# Side-chain requirements of a minibinder against a gammaproteobacterial thioesterase

The target, a thioesterase from Gammaproteobacteria, has the sequence: MVVHQGVAHPNMCDIMGHMTTRYYVAMFDDASYHFLFKAFGWAGDHAQTEGVGWADVKHVIDYADEVGAGDLLEISAQLEKIGGKSLTVSYSMFNISRNNLAATLQSTSVYFDLTARKAIPITDAMRDQASTYLAPASP

The starting 65-residue minibinder has the sequence: GYRVMIFTWNGYQVVHQEARDDEDFSEEDQKAAYDRAIEIVEALDDEDKEDFLEMLKEVRDDLFS

Structure prediction before any mutation:
């Protein structure tokens, strides 16, 4: 599902006109907030109101192609796995202007009690809510 | 293309970077990456590493048990 749409503005690019890795990461970060909201109804203010959040543990970023100034980008997300306490989400940054894959992120995070500072179980209600986004197992 | 892998917890990181062609990252490779990160953190001479080790092991077991 689509979770971010962006443009590589000239101020995101180096002297050679290529978007720097900082902005690939920033756009993936934006996408992750939109994913968590769509999948679980979680927004960043829940840290203050409910004392729960998501803590990143692992990022795997594959940089596949350069992004040029003015290129239109679209990030889609797929839920790969729901563990007992962990969540694995894959993001694909597609360059619409060039019709190619720019980069991917695989993110592993844990459901987290901010007061106790501990990973906590993903609830059955959360699993049911997110199950429609879960990808089939890889062949 | 190239791949950057980052394990992170509470301000600590283990970073690995390599040249990769677009091969899938298998479940076996993912588990091995956690095992390697744990070995690296275990070898650190840092008295505050225990929280990071505990989290890496917990997540590995949660994903691959």
């Amino acid at each position: 599902m689509v979770v971010h749409q962006g443009v590589a503005h000239p101020n995101m690019c180096d002297i050679m006109g290529h978007m720097t890795t900082r902005y690939y990461v920033a756009m993936f970060d934006d996408a992750s907030y939109h994913f968590l909201f769509k999948a679980f109804g979680w927004a960043g203010d829940h840290a203050q109101t409910e004392g729960v959040g998501w803590a990143d543990v692992k990022h795997v970023i594959d940089y596949a192609d350069e992004v040029g100034a003015g290129d239109l980008l679209e990030i889609s997300a797929q839920l790969e796995k729901i563990g007992g306490k962990s969540l694995t989400v894959s993001y694909s940054m597609f360059n619409i202007s060039r019709n190619n894959l720019a980069a991917t992120l695989q993110s592993t995070s844990v459901y987290f009690d901010l007061t106790a500072r501990k990973a906590i179980p993903i609830t059955d209600a959360m699993r049911d809510q997110a199950s429609t986004y879960l990808a089939p197992a890889s062949p | 293309g190239y791949r950057v892998m980052i394990f992170t917890w509470n301000g600590y990181q283990v970073v690995h970077q390599e040249a990769r062609d677009d091969e899938d990252f298998s479940e076996e490779d993912q588990k091995a990456a956690y095992d390697r990160a744990i070995e690296i953190v275990e070898a650190l001479d840092d008295e505050d590493k225990e929280d990071f080790l505990e989290m890496l092991k917990e997540v590995r077991d949660d994903l691959f048990s």

The site centers on an exposed target β-strand. The binder's first strand pairs with it through backbone hydrogen bonds to target Val57, His59, Ile61 and Tyr63, and lays side chains over target Lys58, Val60 and Asp62. The binder's second helix meets target Lys81 and the turn from Gly83 to Ser86.

All structures and changes in binding described here are computed predictions, not measurements. Each mutant of the binder is compared with its parent, the best design at that point, and mutations carry forward only when a mutant becomes the parent.

## 1. Gln30→Ser

Gln30→Ser leaves predicted binding essentially unchanged. In the binder's first helix, glutamine only grazes target Lys58 and Gln106, whereas serine hydrogen-bonds to Lys58. Binder Thr8 meanwhile loses its packing against target Asp56 and Val57, which may offset the new bond.

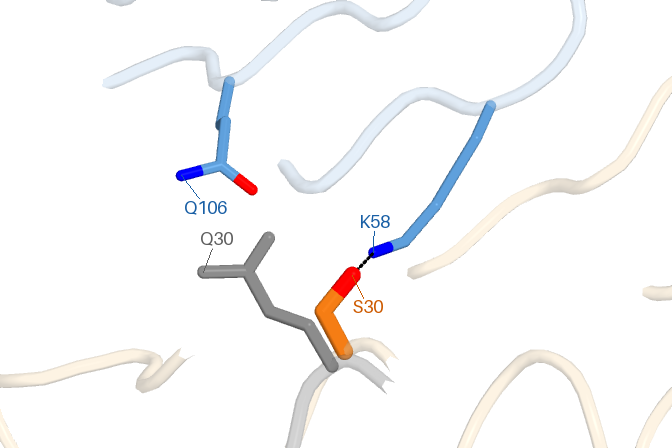
Gln30→Ser, with the old side chain in gray, the new one in orange, and target Lys58 and Gln106 in blue. The close-ups each come from a single predicted structure, whose polar contacts are dashed; a bond that most other predictions lack is treated as absent in the text.

## 2. Asp62→Leu

The calculation strongly disfavors Asp62→Leu. This second-helix aspartate hydrogen-bonds to the backbone of target Gly84, Lys85 and Ser86, and to the Ser86 side chain. A carboxylate suits a turn that presents backbone amides, whereas leucine cannot accept hydrogen bonds, which probably explains why the mutant cannot be placed reliably.

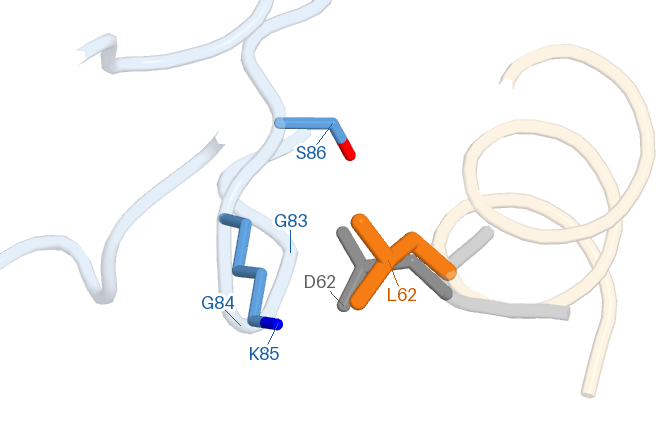
Asp62→Leu, overlaid on the parent's pose, with target Gly83 to Ser86.

## 3. Phe7→Tyr

Phe7→Tyr is disfavored. The phenylalanine projects from the binder's pairing strand against target Lys58, whose hydrocarbon stem suits a nonpolar ring. The added hydroxyl may be hard to accommodate, but the mutant's modelled position is too uncertain to tell.

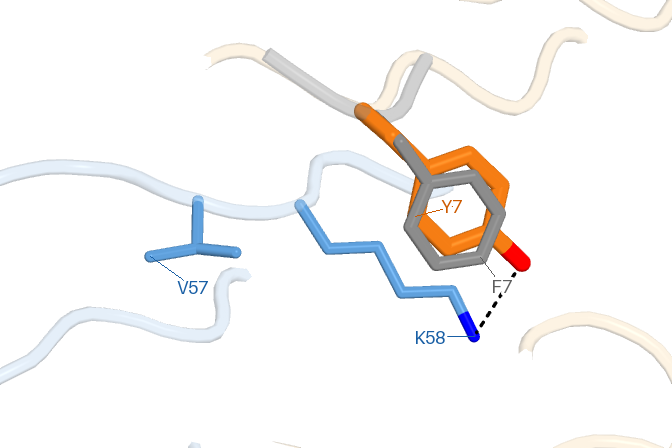
Phe7→Tyr beside target Val57 and Lys58.

## 4. Gln30→Asn

The calculation is indifferent to Gln30→Asn. Like serine, asparagine replaces glancing contacts with a hydrogen bond to target Lys58. Here binder Thr8 keeps its packing, suggesting that this bond alone adds little.

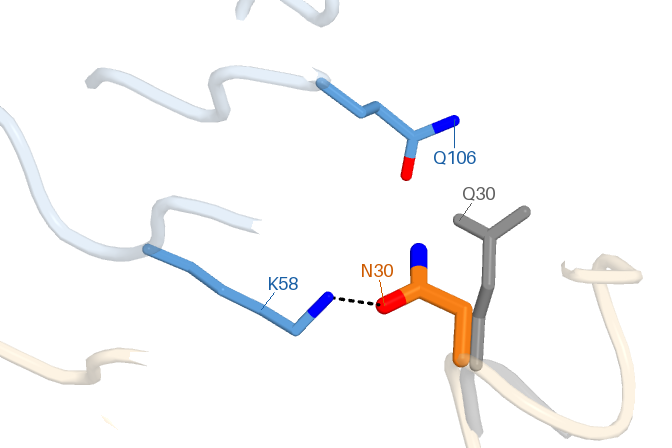
Gln30→Asn with target Lys58 and Gln106.

## 5. Asp62→Tyr and Leu63→Gln

Together, Asp62→Tyr and Leu63→Gln are disfavored. In the parent, the aspartate holds the target turn, while the leucine rests against target Lys81 and hydrogen-bonds to it through the backbone. No dependable arrangement emerges for the mutant. Losing the carboxylate is a plausible cause, though neither mutation is isolated.

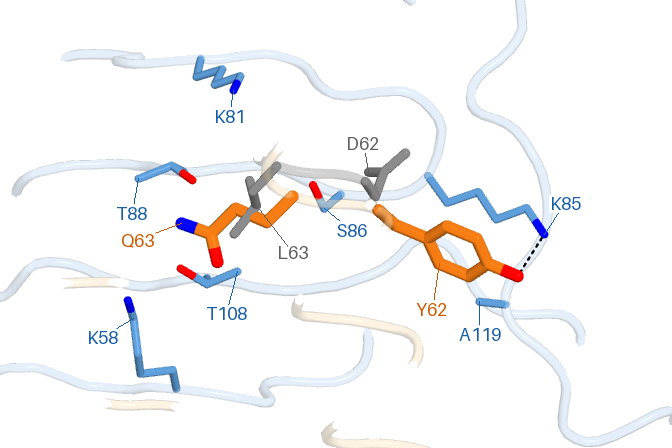
Asp62→Tyr and Leu63→Gln amid target residues including Lys81, Lys85, Ser86 and Thr88.

## 6. Asp62→Glu and Leu63→Gly

The calculation also disfavors Asp62→Glu with Leu63→Gly. Glutamate keeps the charge but may be too long for the target turn, while glycine removes the side chain lying against target Lys81 and tends to destabilize helices. With the mutant's placement uncertain, either could be responsible.

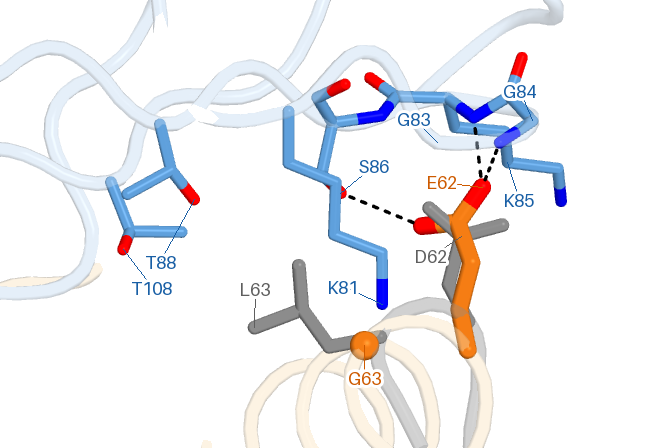
Asp62→Glu and Leu63→Gly near target Lys81 and Gly83 to Ser86.

## 7. Leu63→Tyr

Leu63→Tyr is favored, and this mutant becomes the parent. Tyrosine retains both the backbone hydrogen bond and the packing with target Lys81, and its longer ring reaches target Thr88. Elsewhere, binder Gln30 gains hydrogen bonds to target Lys58 and Gln106, while binder Met5 and Thr8 lose some packing. The wider coverage and new bonds apparently outweigh those losses.

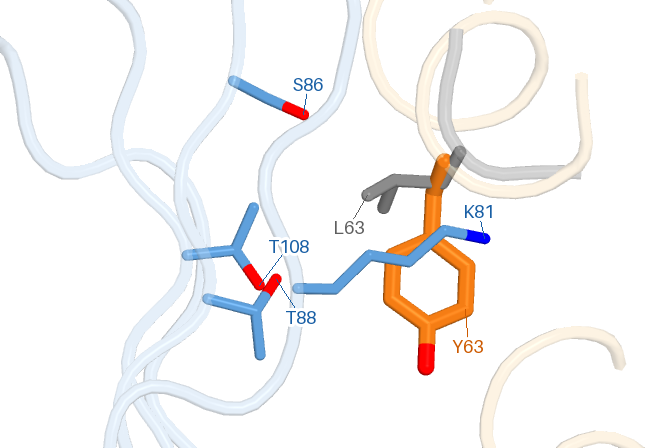
Leu63→Tyr with target Lys81, Ser86, Thr88 and Thr108.

## 8. Ile6→Tyr and Phe7→Asp

Combining Ile6→Tyr with Phe7→Asp is strongly disfavored. In the parent's strand, Ile6 pairs with the backbone of target His59 and Phe7 covers target Lys58. The mutant has no trustworthy docked structure. Aspartate could in principle attract the lysine, but it sacrifices the ring and suits strands poorly; the bulky tyrosine may also interfere.

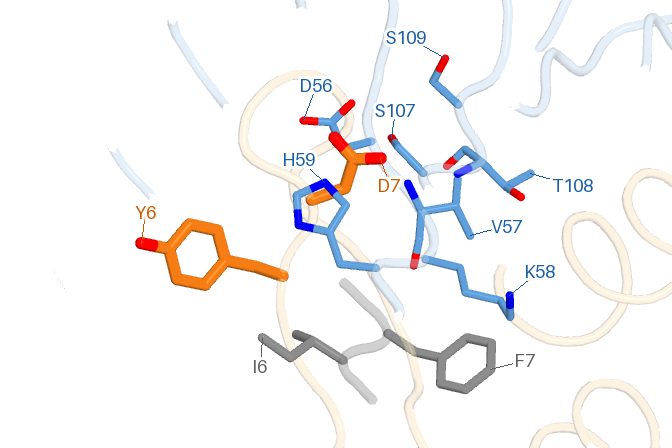
Ile6→Tyr and Phe7→Asp, overlaid on the parent's pose, with target Asp56 to His59 and Ser107 to Ser109.

## 9. Ile6→Thr

Ile6→Thr is neutral in the calculation. The backbone hydrogen bond with target His59 persists, presumably because threonine, β-branched like isoleucine, maintains the strand's shape.

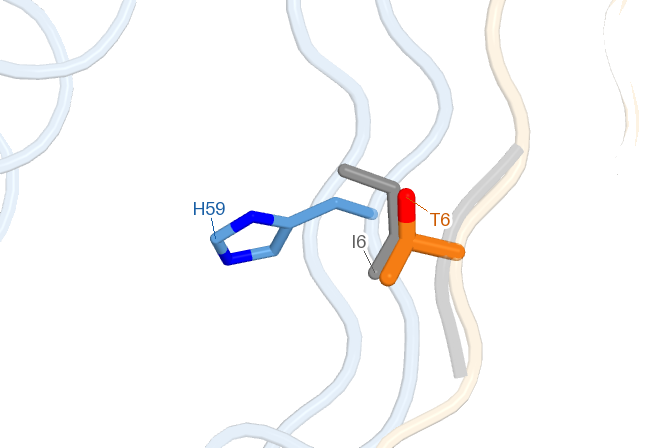
Ile6→Thr opposite target His59.

## 10. Arg3→Thr

Arg3→Thr is heavily disfavored. The arginine, on the pairing strand, lies across target Val60 and Asp62 and forms a salt bridge with the latter. Threonine has neither the reach nor the charge, a likely reason that the prediction no longer settles on a binding mode.

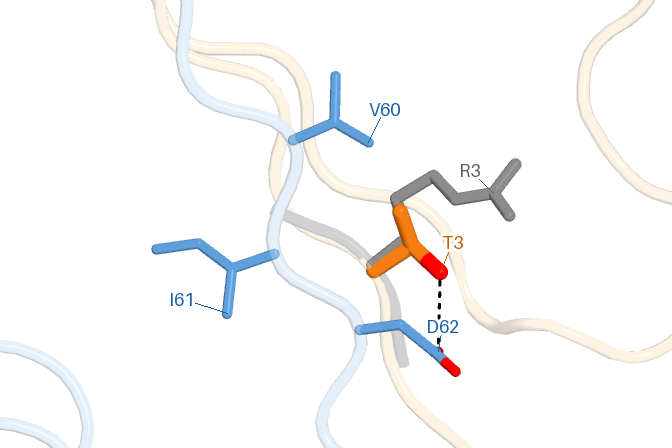
Arg3→Thr with target Val60, Ile61 and Asp62.

## 11. Glu18→Phe and Phe64→Tyr

The calculation disfavors Glu18→Phe paired with Phe64→Tyr. Glu18, on the binder's second strand, makes no consistent target contact, and binder Phe64 only brushes target Lys81. The mutant's placement is doubtful, and these contacts do not explain the result.

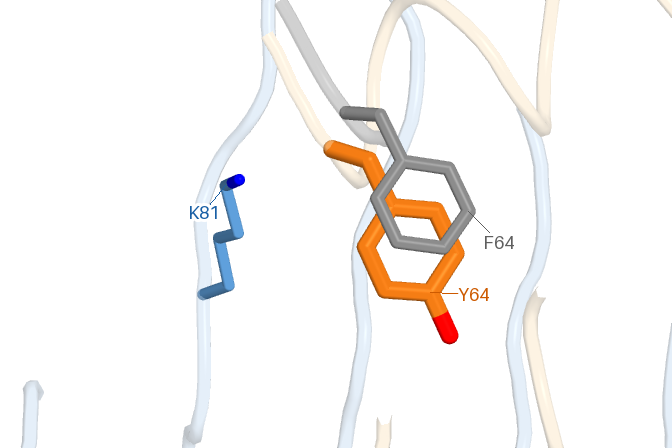
Phe64→Tyr near target Lys81.

## 12. Thr8→Ser and Ala33→Ser

Thr8→Ser with Ala33→Ser is favored, and both pass into the new parent. Binder position 8 keeps its backbone pairing with target Val57. In the first helix, where alanine had no lasting contact, Ser33 hydrogen-bonds to target Lys58. Another polar partner for the lysine's charged tip is a reasonable explanation, but the two mutations are not tested separately.

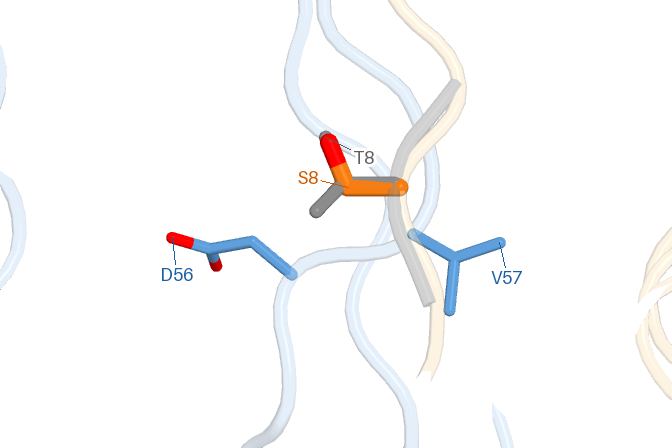
Thr8→Ser beside target Asp56 and Val57.

## 13. Arg3→Val and Asn10→Glu

The calculation strongly disfavors Arg3→Val with Asn10→Glu. Valine still touches target Asp62 but loses the salt bridge and the contact with target Val60. In a binder loop, Glu10 turns a hydrogen bond with target Arg117 into a salt bridge. Given mutant 10, losing the arginine probably dominates.

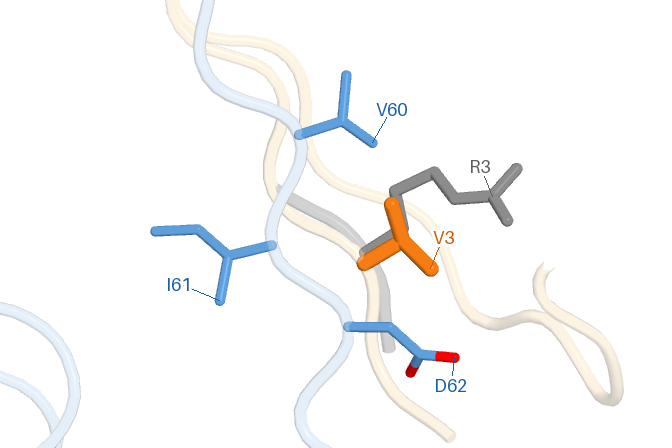
Arg3→Val with target Val60, Ile61 and Asp62.

## 14. Phe7→Gln

Phe7→Gln is disfavored. Glutamine still lies against target Lys58, so contact alone seems insufficient. Together with the tyrosine result, this suggests a preference for a wholly nonpolar side chain along the lysine's stem.

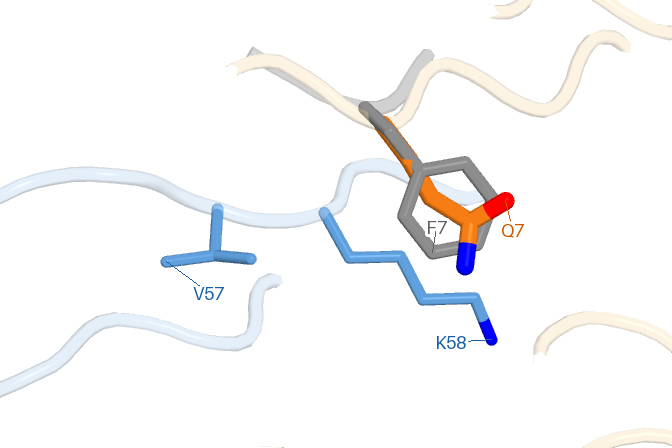
Phe7→Gln beside target Val57 and Lys58.

## 15. Ile6→Thr and Phe25→Asp

Ile6→Thr combined with Phe25→Asp is sharply disfavored. Backbone pairing with target His59 survives and binder Met5 regains contact with target Lys58, but binder loop position 25 no longer covers target Val60. Since Ile6→Thr alone was neutral in an earlier parent, the likelier cause is replacing a ring with a charge beside that hydrophobic valine.

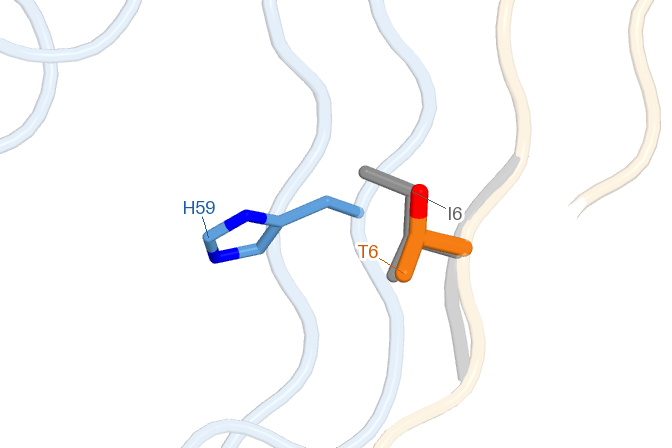
Ile6→Thr with target His59.

## 16. Tyr63→Leu

The reversion Tyr63→Leu in the binder is disfavored. Leucine keeps the backbone hydrogen bond to target Lys81 but loses the packing there and at target Thr88. Binder Gln30 also loses its hydrogen bonds to the target, while Met5 returns to target Lys58, largely reversing the changes in mutant 7.

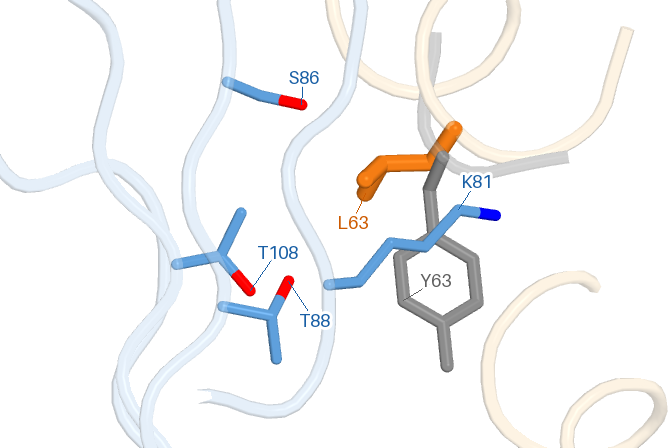
Tyr63→Leu with target Lys81, Ser86, Thr88 and Thr108.

## 17. Met5→Glu

The calculation favors Met5→Glu, making this mutant the parent. Both side chains extend from the pairing strand onto target Val60. The new contacts arise elsewhere, as binder loop residue Glu23 settles against target Asp62, Ala64 and Leu101. That adjustment may explain the gain; attraction to nearby target Lys58 could also contribute, although no salt bridge appears.

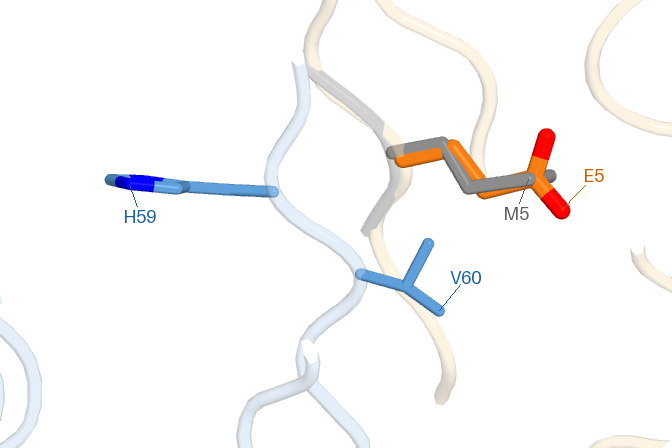
Met5→Glu beside target His59 and Val60.

## 18. Phe64→Tyr

Phe64→Tyr alone makes no appreciable difference to predicted binding. Either ring, at the end of the binder's second helix, merely skims target Lys81. This points to Glu18→Phe as the liability in mutant 11, though the parents differ.

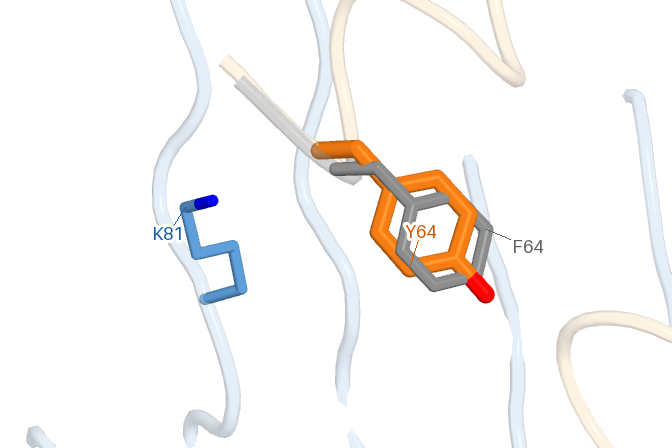
Phe64→Tyr beside target Lys81.

## 19. Tyr63→Leu

In the parent carrying Glu5, Tyr63→Leu is strongly disfavored. Leucine maintains both interactions with target Lys81 but misses target Thr88, and binder Glu23 loses its new contacts. Added packing of binder Trp9 against target Ala55, and of binder Asp62 against target Lys85, does not compensate. The tyrosine may therefore influence how the whole binder sits.

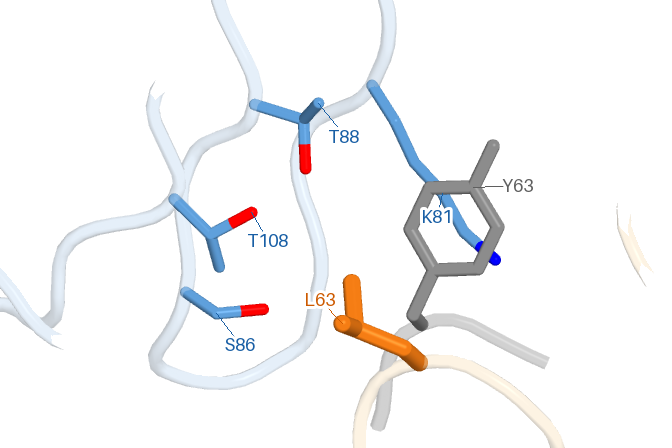
Tyr63→Leu among target Lys81, Ser86, Thr88 and Thr108.

## The resulting design and the target's preferences

The best design is mutant 17, which carries Met5→Glu, Thr8→Ser, Ala33→Ser and Leu63→Tyr. The calculation strongly favors it over the starting binder and models its interface with confidence.

Its sequence is: GYRVEIFSWNGYQVVHQEARDDEDFSEEDQKASYDRAIEIVEALDDEDKEDFLEMLKEVRDDYFS

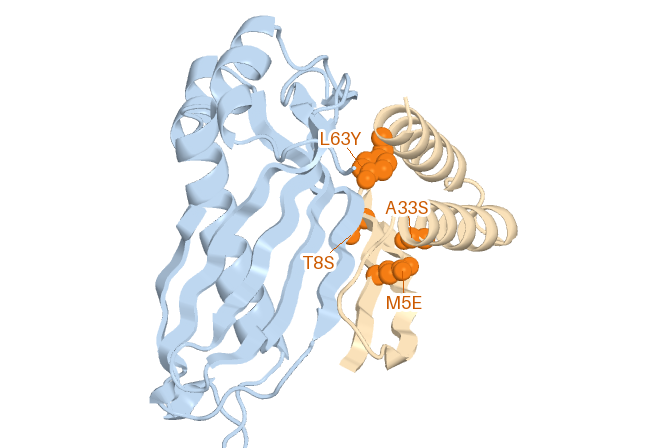
The whole final complex, with the target in pale blue, the binder in pale orange and side chains that differ from the start as orange spheres.

The predictions favor a binder strand whose backbone pairs with the target at binder positions 2, 4, 6 and 8, with the intervening side chains matched to the surface. Binder Arg3 supplies a long, positive partner for target Asp62. Over target Val60, binder position 5 does better with glutamate than methionine, and position 25 appears to need a hydrophobic residue. Target Lys58 seems best served by aromatic packing from binder Phe7 and Tyr34, with hydrogen bonds from binder Gln30 and Ser33. Binder Trp9 covers target Val57, Val110 and Phe112, although neither it nor Tyr34 is varied.

On the binder's second helix, the predictions favor the short carboxylate of Asp62 at the target turn, and a tyrosine at position 63 spanning target Lys81 and Thr88. Binder positions 6, 30 and 64 tolerate modest substitutions. The changes to avoid, by these calculations, are shortening and neutralizing Arg3, making position 7 or probably 25 more polar, replacing binder Asp62, and returning binder Tyr63 to leucine.